# Editing a minibinder against a bacterial PD(D/E)XK endonuclease domain-containing protein

This site mixes exposed hydrophobic side chains with acidic and basic ones, so a binder has to cover nonpolar surface without burying unpaired charges. The target is a bacterial PD(D/E)XK endonuclease domain-containing protein, possibly just one domain of it, and the binder is a helical protein of 92 residues. All structures and binding effects here are predictions, not laboratory measurements.

Target sequence: MAQRRDTKLESEGAEFLVLGHLLLNQIPTFKAYSNFPGYDLIATNAESNTSARVQVKSRWQTNWDGFIIKNFDCDFVVLVTLNRGYPKPKKSGDLGIRDPDFYVMPVEYVLDVRDPKNNWGKIVKSRLKEIQRFQDRWDLIGDFLGASSP

Starting binder: MERYARRILARLSEPEIRALAEDIADALAAGERGASDEEVERRLARVGARHPRGARHVRQLRLLSRISDEPAARVFKRLLDALLRILDEQRQ

In silico complex, binder last:
């Protein structure tokens, strides 16, 4: 089955990668087990009695062209671009296999950049203006959880 | 900013939106009186705490202002103007 991947394994793996990053950034986070529509993880701050609902999206190929999202009942969308290679090697011989990239996006950014007329829910990469500013921004979730602290 | 303001309007009552807009305006007025950008942002953070049903929206917008490298005062001024314009339209 090398030709077709099980996307459930991909999405579950991406969720655990995001969970791991949040924990290593000292943000207590838990998997939202089945029956929680709209998000995959919940990050918490018991001192401020706050939570952040985190939805995880993943793309396998290094030359991804966008992602699909239809449920915005969350606080953050983390896009995991797994960078598992191009479909065909580049002329330089570059296979495109790299470490994953993580884009930590406040949900309001995602709502702002989406095309409201697109009923399929795809956000094409060209609409993700300045997405690089969200790369590895785990601090945004921490700030969201403690925004009332001086 | 128009779409952001309309999402807030869909979730809050008109009195709640007016109270929120007043608190945003008060925080911005501190900057007009010479408060630093940091002080204005701190005041805007407390606006969220006083408006539980709008707190997530305030926190989201503060994060977006930091990403865009715009002063929070400028971003929240645009929000305030949009909220008041839409509320005025609804009275028509």
């Amino acid at each position: 089955m090398a030709q077709r991947r099980d996307t459930k394994l991909e999405s579950e793996g991406a969720e655990f990668l995001v969970l791991g990053h949040l924990l290593l950034n000292q943000i207590p986070t838990f998997k939202a087990y089945s029956n929680f529509p709209g998000y995959d993880l919940i990050a918490t701050n018991a001192e401020s009695n706050t939570s952040a609902r985190v939805q995880v999206k993943s793309r396998w190929q290094t030359n991804w062209d966008g992602f699909i999202i239809k449920n915005f009942d969350c606080d953050f969308v983390v896009l995991v671009t797994l960078n598992r290679g191009y479909p065909k090697p580049k002329k330089s011989g570059d296979l495109g296999i790299r470490d994953p990239d993580f884009y930590v996006m406040p949900v309001e950014y995602v709502l702002d950049v989406r095309d409201p007329k697109n009923n399929w829910g795809k956000i094409v990469k060209s609409r993700l203006k300045e997405i690089q500013r969200f790369q590895d921004r785990w601090d945004l979730i921490g700030d969201f959880l403690g925004a009332s602290s001086p | 900013m128009e779409r952001y303001a309309r999402r807030i309007l869909a979730r809050l009552s008109e009195p709640e939106i007016r109270a929120l807009a007043e608190d945003i305006a008060d925080a911005l007025a501190a900057g007009e009186r010479g408060a630093s950008d940091e002080e204005v942002e701190r005041r805007l953070a407390r606006v969220g705490a006083r408006h539980p049903r709008g707190a997530r929206h305030v926190r989201q917008l503060r994060l977006l202002s930091r990403i865009s490298d715009e002063p929070a005062a400028r971003v929240f001024k645009r929000l305030l103007d949009a909220l008041l314009r839409i509320l005025d339209e609804q009275r028509q």

At the start, binder helix 1 lies against target E108, L111 and D112. Helix 4 runs from target D75, across F76, P106 and F144, toward F134 and L140. Each step edits the running best, initially the starting design, and is compared with it.

## Step 1: A5R+Q60A

Binder A5, in helix 1, has no consistent target contact. Q60, in helix 4, hydrogen-bonds to the backbone of target D75, V107 and E108 and rests against P106, E108 and F144.

The pair comes out far behind in the prediction and is dropped. No reliable binding arrangement emerges. Losing the glutamine's hydrogen bonds is a plausible cause, though neither edit is tested alone.

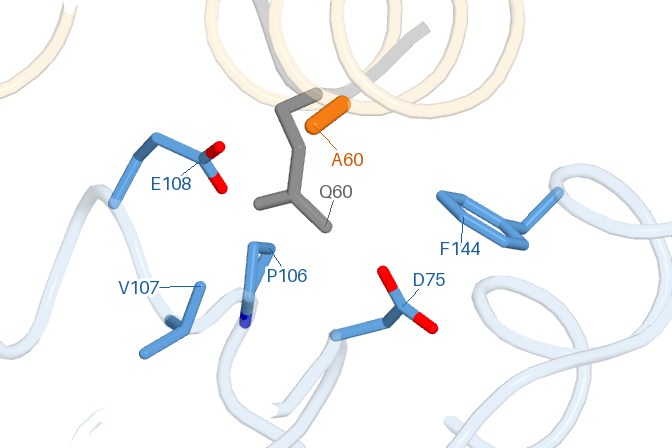
Binder Q60A near target D75, V107 and E108, with the old side chain gray, the new one orange and target residues blue. In every panel, a dashed line is a polar contact in that particular model; only those that persist from model to model count as bonds in the text.

## Step 2: L64F

Binder L64, in helix 4, touches target P106 and Y109.

The edit is predicted to be harmless but brings no gain, so leucine stays. The phenylalanine meets target E108 and Y109, while binder L63 loses target F144 and binder D69 loses its salt bridge to target R133. The larger side chain seems only to trade contacts.

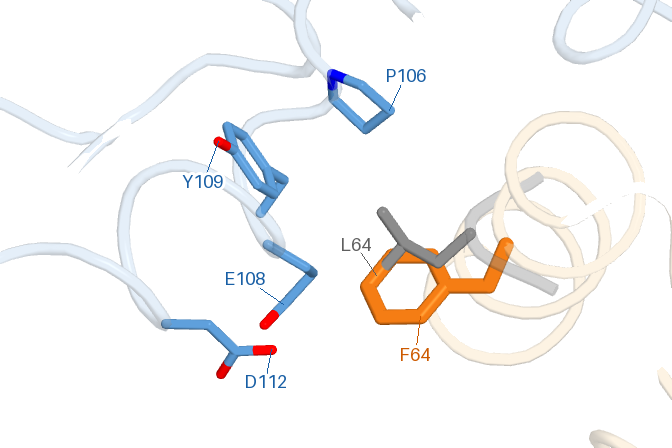
Binder L64F beside target P106, E108 and Y109.

## Step 3: L64R+A73G

Binder L64 again starts against target P106 and Y109. Binder A73, in helix 5, makes no lasting contact.

This pair comes out ahead in the prediction and becomes the running best. R64 forms a salt bridge with target D112, while G73 stays out of steady contact. Binder Q60 loses target P106 and V107, and binder D69 loses its bridge. The new charge pair may outweigh those losses, but the glycine could also contribute.

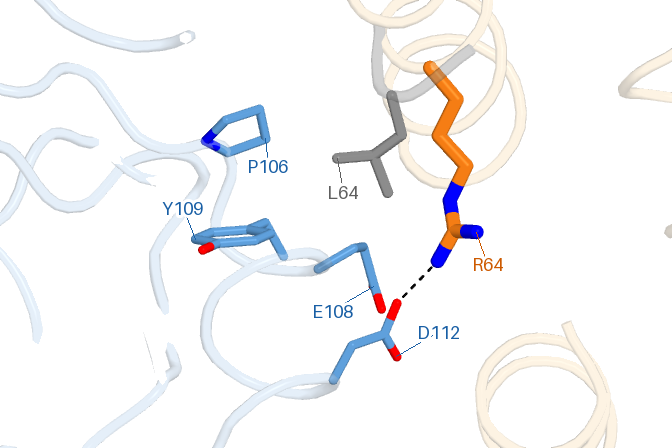
Binder L64R among target P106, E108, Y109 and D112.

## Step 4: R56S+R66H

Both arginines belong to binder helix 4. R56 forms a salt bridge with target D75 and hydrogen-bonds to S51, close to the like-charged R53. R66 pairs with target D143, near R137.

Together the edits are predicted to be very harmful and are discarded. The binder has no dependable placement, perhaps because removing two salt bridges costs more than easing the nearby repulsion saves.

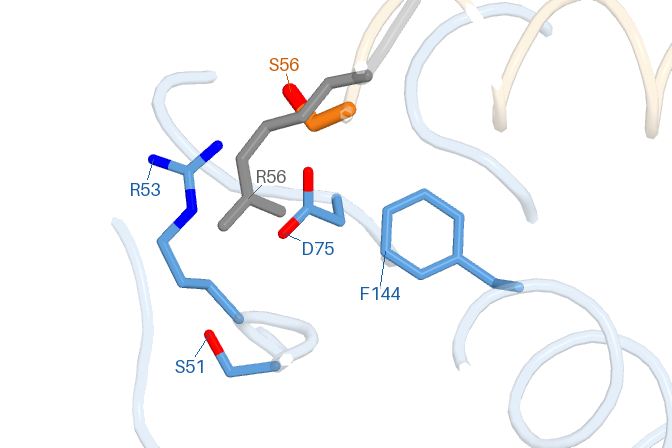
Binder R56S with target S51, R53 and D75.

## Step 5: R7E+R59M

Binder R7, in helix 1, forms salt bridges with target E108 and D112 and touches L111. R59, in helix 4, lies against target F144.

The variant comes out far behind in the prediction, with no credible complex, and is set aside. A glutamate facing two target acids would probably be repelled, although this step cannot separate the edits.

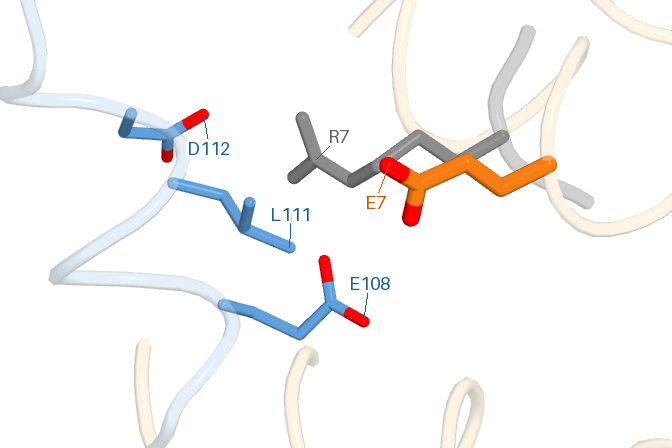
Binder R7E near target E108, L111 and D112.

## Step 6: L63F+R66Y

In helix 4, binder L63 nestles among target F76, P106, L140 and F144, while R66 pairs with target D143.

Predicted to be strongly harmful, the pair is not kept. The bound arrangement becomes uncertain. Phenylalanine may crowd the hydrophobic patch, and tyrosine cannot preserve the salt bridge; either could be responsible.

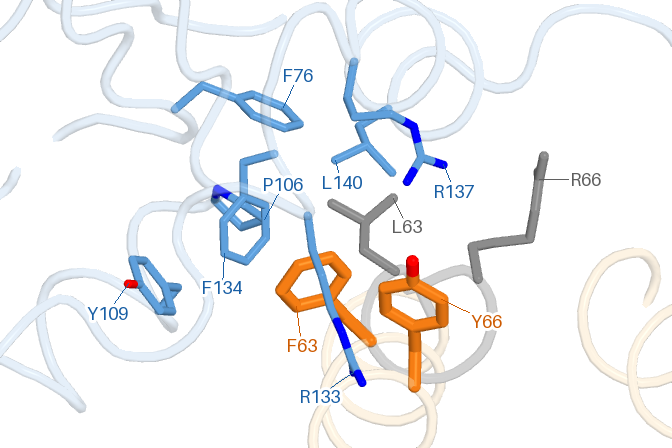
Binder L63F+R66Y with target F76, P106, R137 and L140.

## Step 7: R59M

Binder R59, which rests on target F144, now changes alone.

Methionine comes out behind in the prediction, so arginine stays. M59 still touches F144, and binder R3 moves near the like-charged target R127, but these contacts do not clearly explain the loss. The larger setback in step 5 suggests that R7E adds harm of its own.

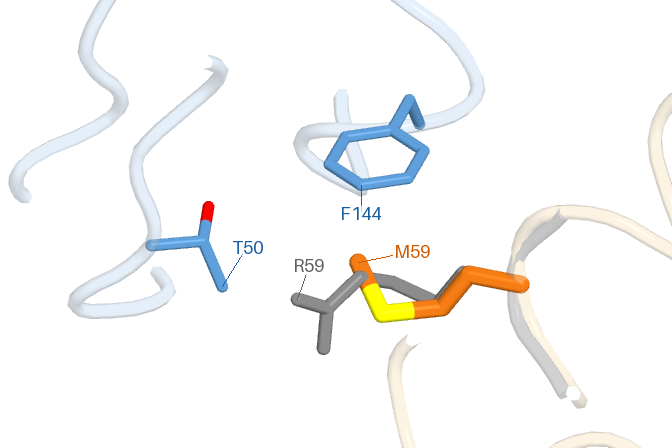
Binder R59M beside target T50 and F144.

## Step 8: R7H

Binder R7 bridges to target E108 and D112 and leans on L111.

The edit is predicted to be very helpful and joins the running best. H7 lies against target F72 and L111. Binder Y4 gains target L111, and binder R3 reaches target P116 while nearing R127. Binder R64 loses its bridge to target D112, and R56 its bond to the target S51 backbone. A compact ring probably seats helix 1 better on this nonpolar surface, outweighing the lost salt bridges.

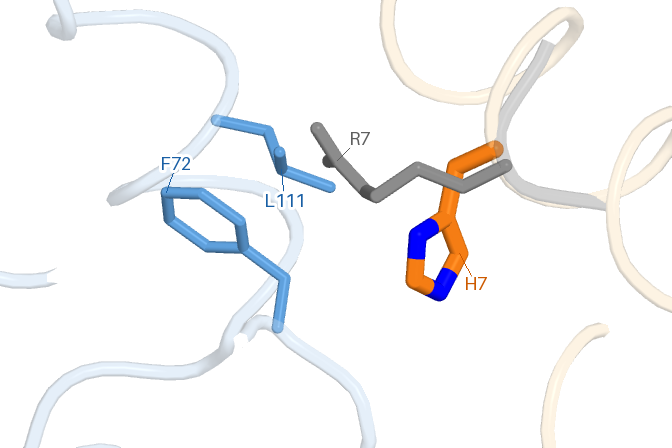
Binder R7H near target F72 and L111, with the old binder laid onto the new pose.

## Step 9: H7Y

Binder H7 sits against target F72 and L111.

Tyrosine comes out about level in the prediction, and histidine is retained. Y7 keeps both contacts and adds hydrogen bonds to the backbone of target F72 and C74, while binder R56 packs less against target D75. Either ring appears to serve, with no net gain from the added bonds.

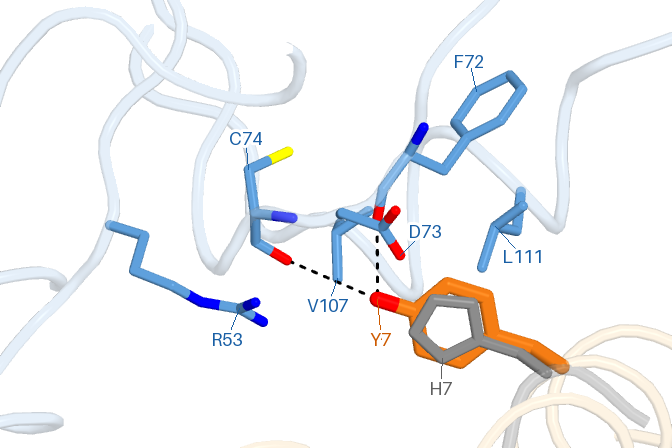
Binder H7Y with target F72, C74 and L111.

## Step 10: R56H+R64Y

Binder R56 lies against target R53 and D75, forming a salt bridge with the latter. R64 now touches and pairs with target E108.

The combination is predicted to be harmful and is dropped. H56 hydrogen-bonds to target R53, and Y64 still touches E108. Both salt bridges vanish, which likely matters, and binder I67 also loses target P106.

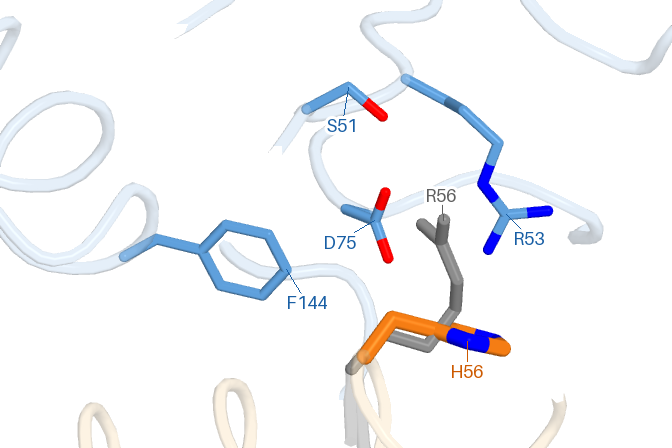
Binder R56H near target R53 and D75.

## Step 11: R56Y

Binder R56, the salt-bridge partner of target D75, is edited by itself.

The prediction puts tyrosine far behind, and arginine remains. Y56 hydrogen-bonds to target S51 and touches F144, which binder L63 also regains. These contacts apparently cannot replace a positive charge beside D75.

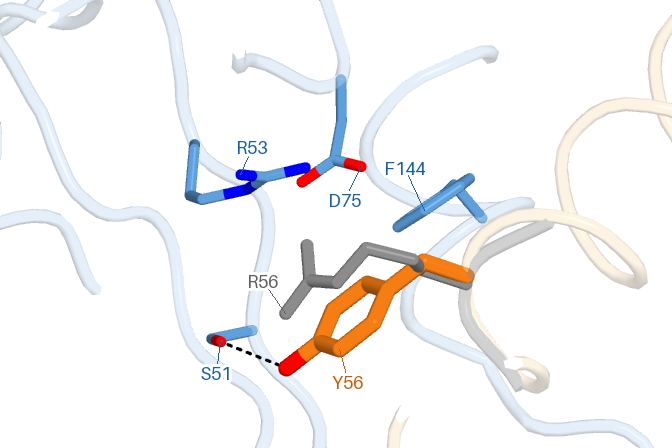
Binder R56Y among target S51, D75 and F144.

## Step 12: Y4I

In helix 1, binder Y4 covers target E108 and L111.

Isoleucine is predicted to be very harmful and is not adopted. I4 reaches only E108. Binder R64 regains its bridge to target D112, while I67 loses target P106. The shorter, branched side chain probably cannot span the surface that the ring covers.

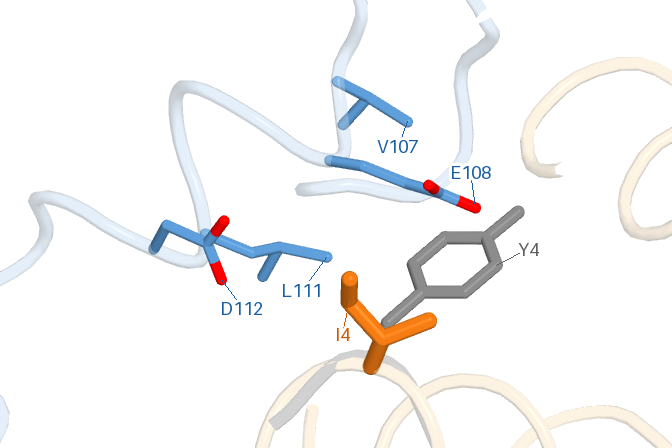
Binder Y4I beside target E108 and L111.

## Step 13: I67R

Binder I67, in helix 4, fits against target P106, F134 and L140.

Arginine comes out far behind in the prediction and is discarded. The binder finds no convincing position, plausibly because placing a charge among these nonpolar residues means shedding water without gaining a partner.

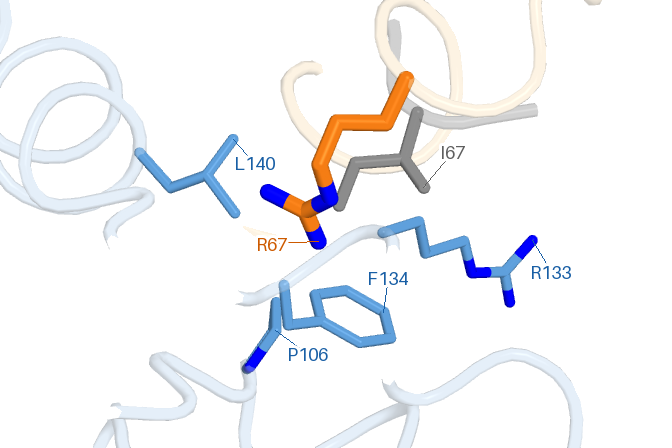
Binder I67R near target P106, F134 and L140, with the variant laid onto the earlier design's pose.

## Step 14: I67F

Binder I67 again starts in contact with target P106, F134 and L140.

This edit is predicted to be harmful, though less so than arginine, and isoleucine stays. F67 keeps those contacts, and its backbone hydrogen-bonds to target R133. Binder Q60 and L63 gain contacts, while R56 packs less against target D75. The contacts do not explain the result, though the ring may be too bulky.

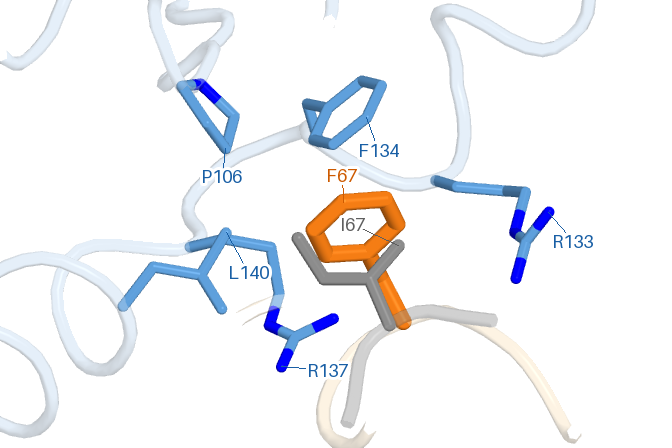
Binder I67F with target P106, R133, F134 and L140.

## Step 15: H7Q

The ring of binder H7 rests on target F72 and L111.

In the prediction, glutamine falls far behind, leaving the running best unchanged. Q7 only grazes L111. Binder M1, Y4 and I8 pick up contacts with target E108, V107 and F72, respectively. Since histidine and tyrosine both outperform arginine and glutamine, ring packing seems to be what counts here.

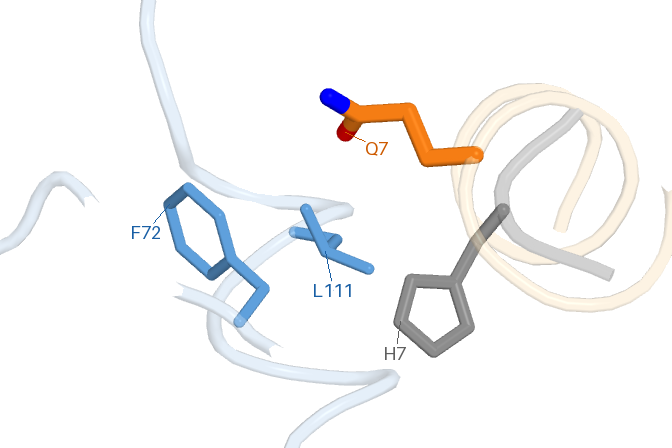
Binder H7Q beside target F72 and L111.

## Step 16: M1A+Y4R

Binder M1, at the chain's tip, just brushes target E108, while Y4 lies across target E108 and L111.

The two edits are predicted to be highly harmful and are dropped. No well-defined complex results. Step 12 makes the missing tyrosine the likelier cause, but M1A is not tested separately.

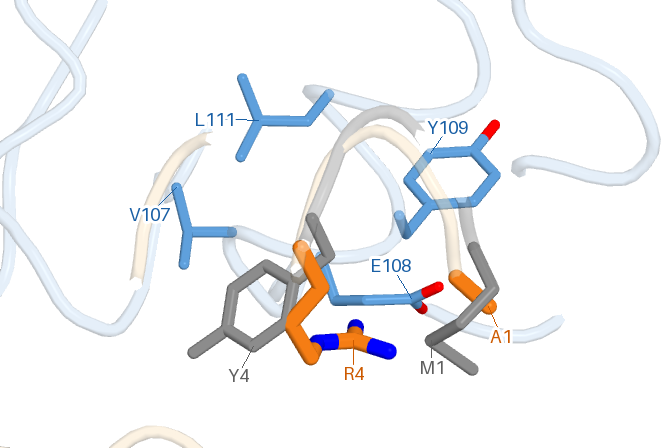
Binder M1A+Y4R near target E108 and L111, with the variant laid onto the earlier design's pose.

## Step 17: R3Y+Y4E

Binder R3, in helix 1, hydrogen-bonds to the backbone of target L111, D112 and R114 and touches P116, near R127. Y4 covers target E108 and L111.

The pair comes out far behind in the prediction and is not kept. Its placement on the target is unresolved. Tyrosine probably cannot reproduce the arginine's spread of hydrogen bonds, and glutamate may be repelled by target E108.

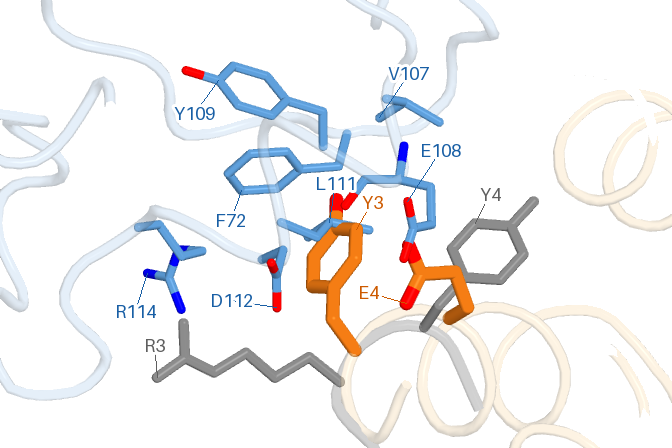
Binder R3Y+Y4E near target E108, L111, D112 and R114, with the variant laid onto the earlier design's pose.

## The overall best: R7H+L64R+A73G

The best design carries the edits from steps 3 and 8. It comes out far ahead of the start in the prediction, with a confidently modelled interface.

Final binder: MERYARHILARLSEPEIRALAEDIADALAAGERGASDEEVERRLARVGARHPRGARHVRQLRLRSRISDEPAGRVFKRLLDALLRILDEQRQ

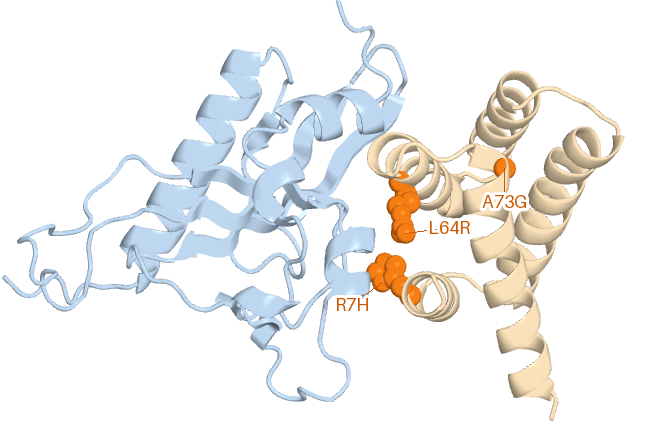
The whole final complex, with the target pale blue, the binder pale orange and side chains that differ from the start as orange spheres.

## What this target wants from a binder

On binder helix 1, the predictions favor histidine or tyrosine at position 7, against target F72 and L111, and tyrosine at position 4, across target E108 and L111. Binder R3 bonds to the target backbone and R11 pairs with target D73, though neither is tested alone.

On helix 4, they favor isoleucine at 67 against target P106, F134 and L140, arginine at 56 beside target D75, and arginine at 59 on target F144. With less direct support, they also favor glutamine at 60 for backbone bonding, leucine at 63 on the hydrophobic patch, and arginines at 64 and 66 facing target E108 or D112 and D143, respectively.

The predictions disfavor charge or extra bulk at binder position 67, giving up the rings at 4 and 7, and removing the helix 4 salt bridges. Acids facing target E108 and D112 also look unfavorable, although that evidence comes only from paired edits.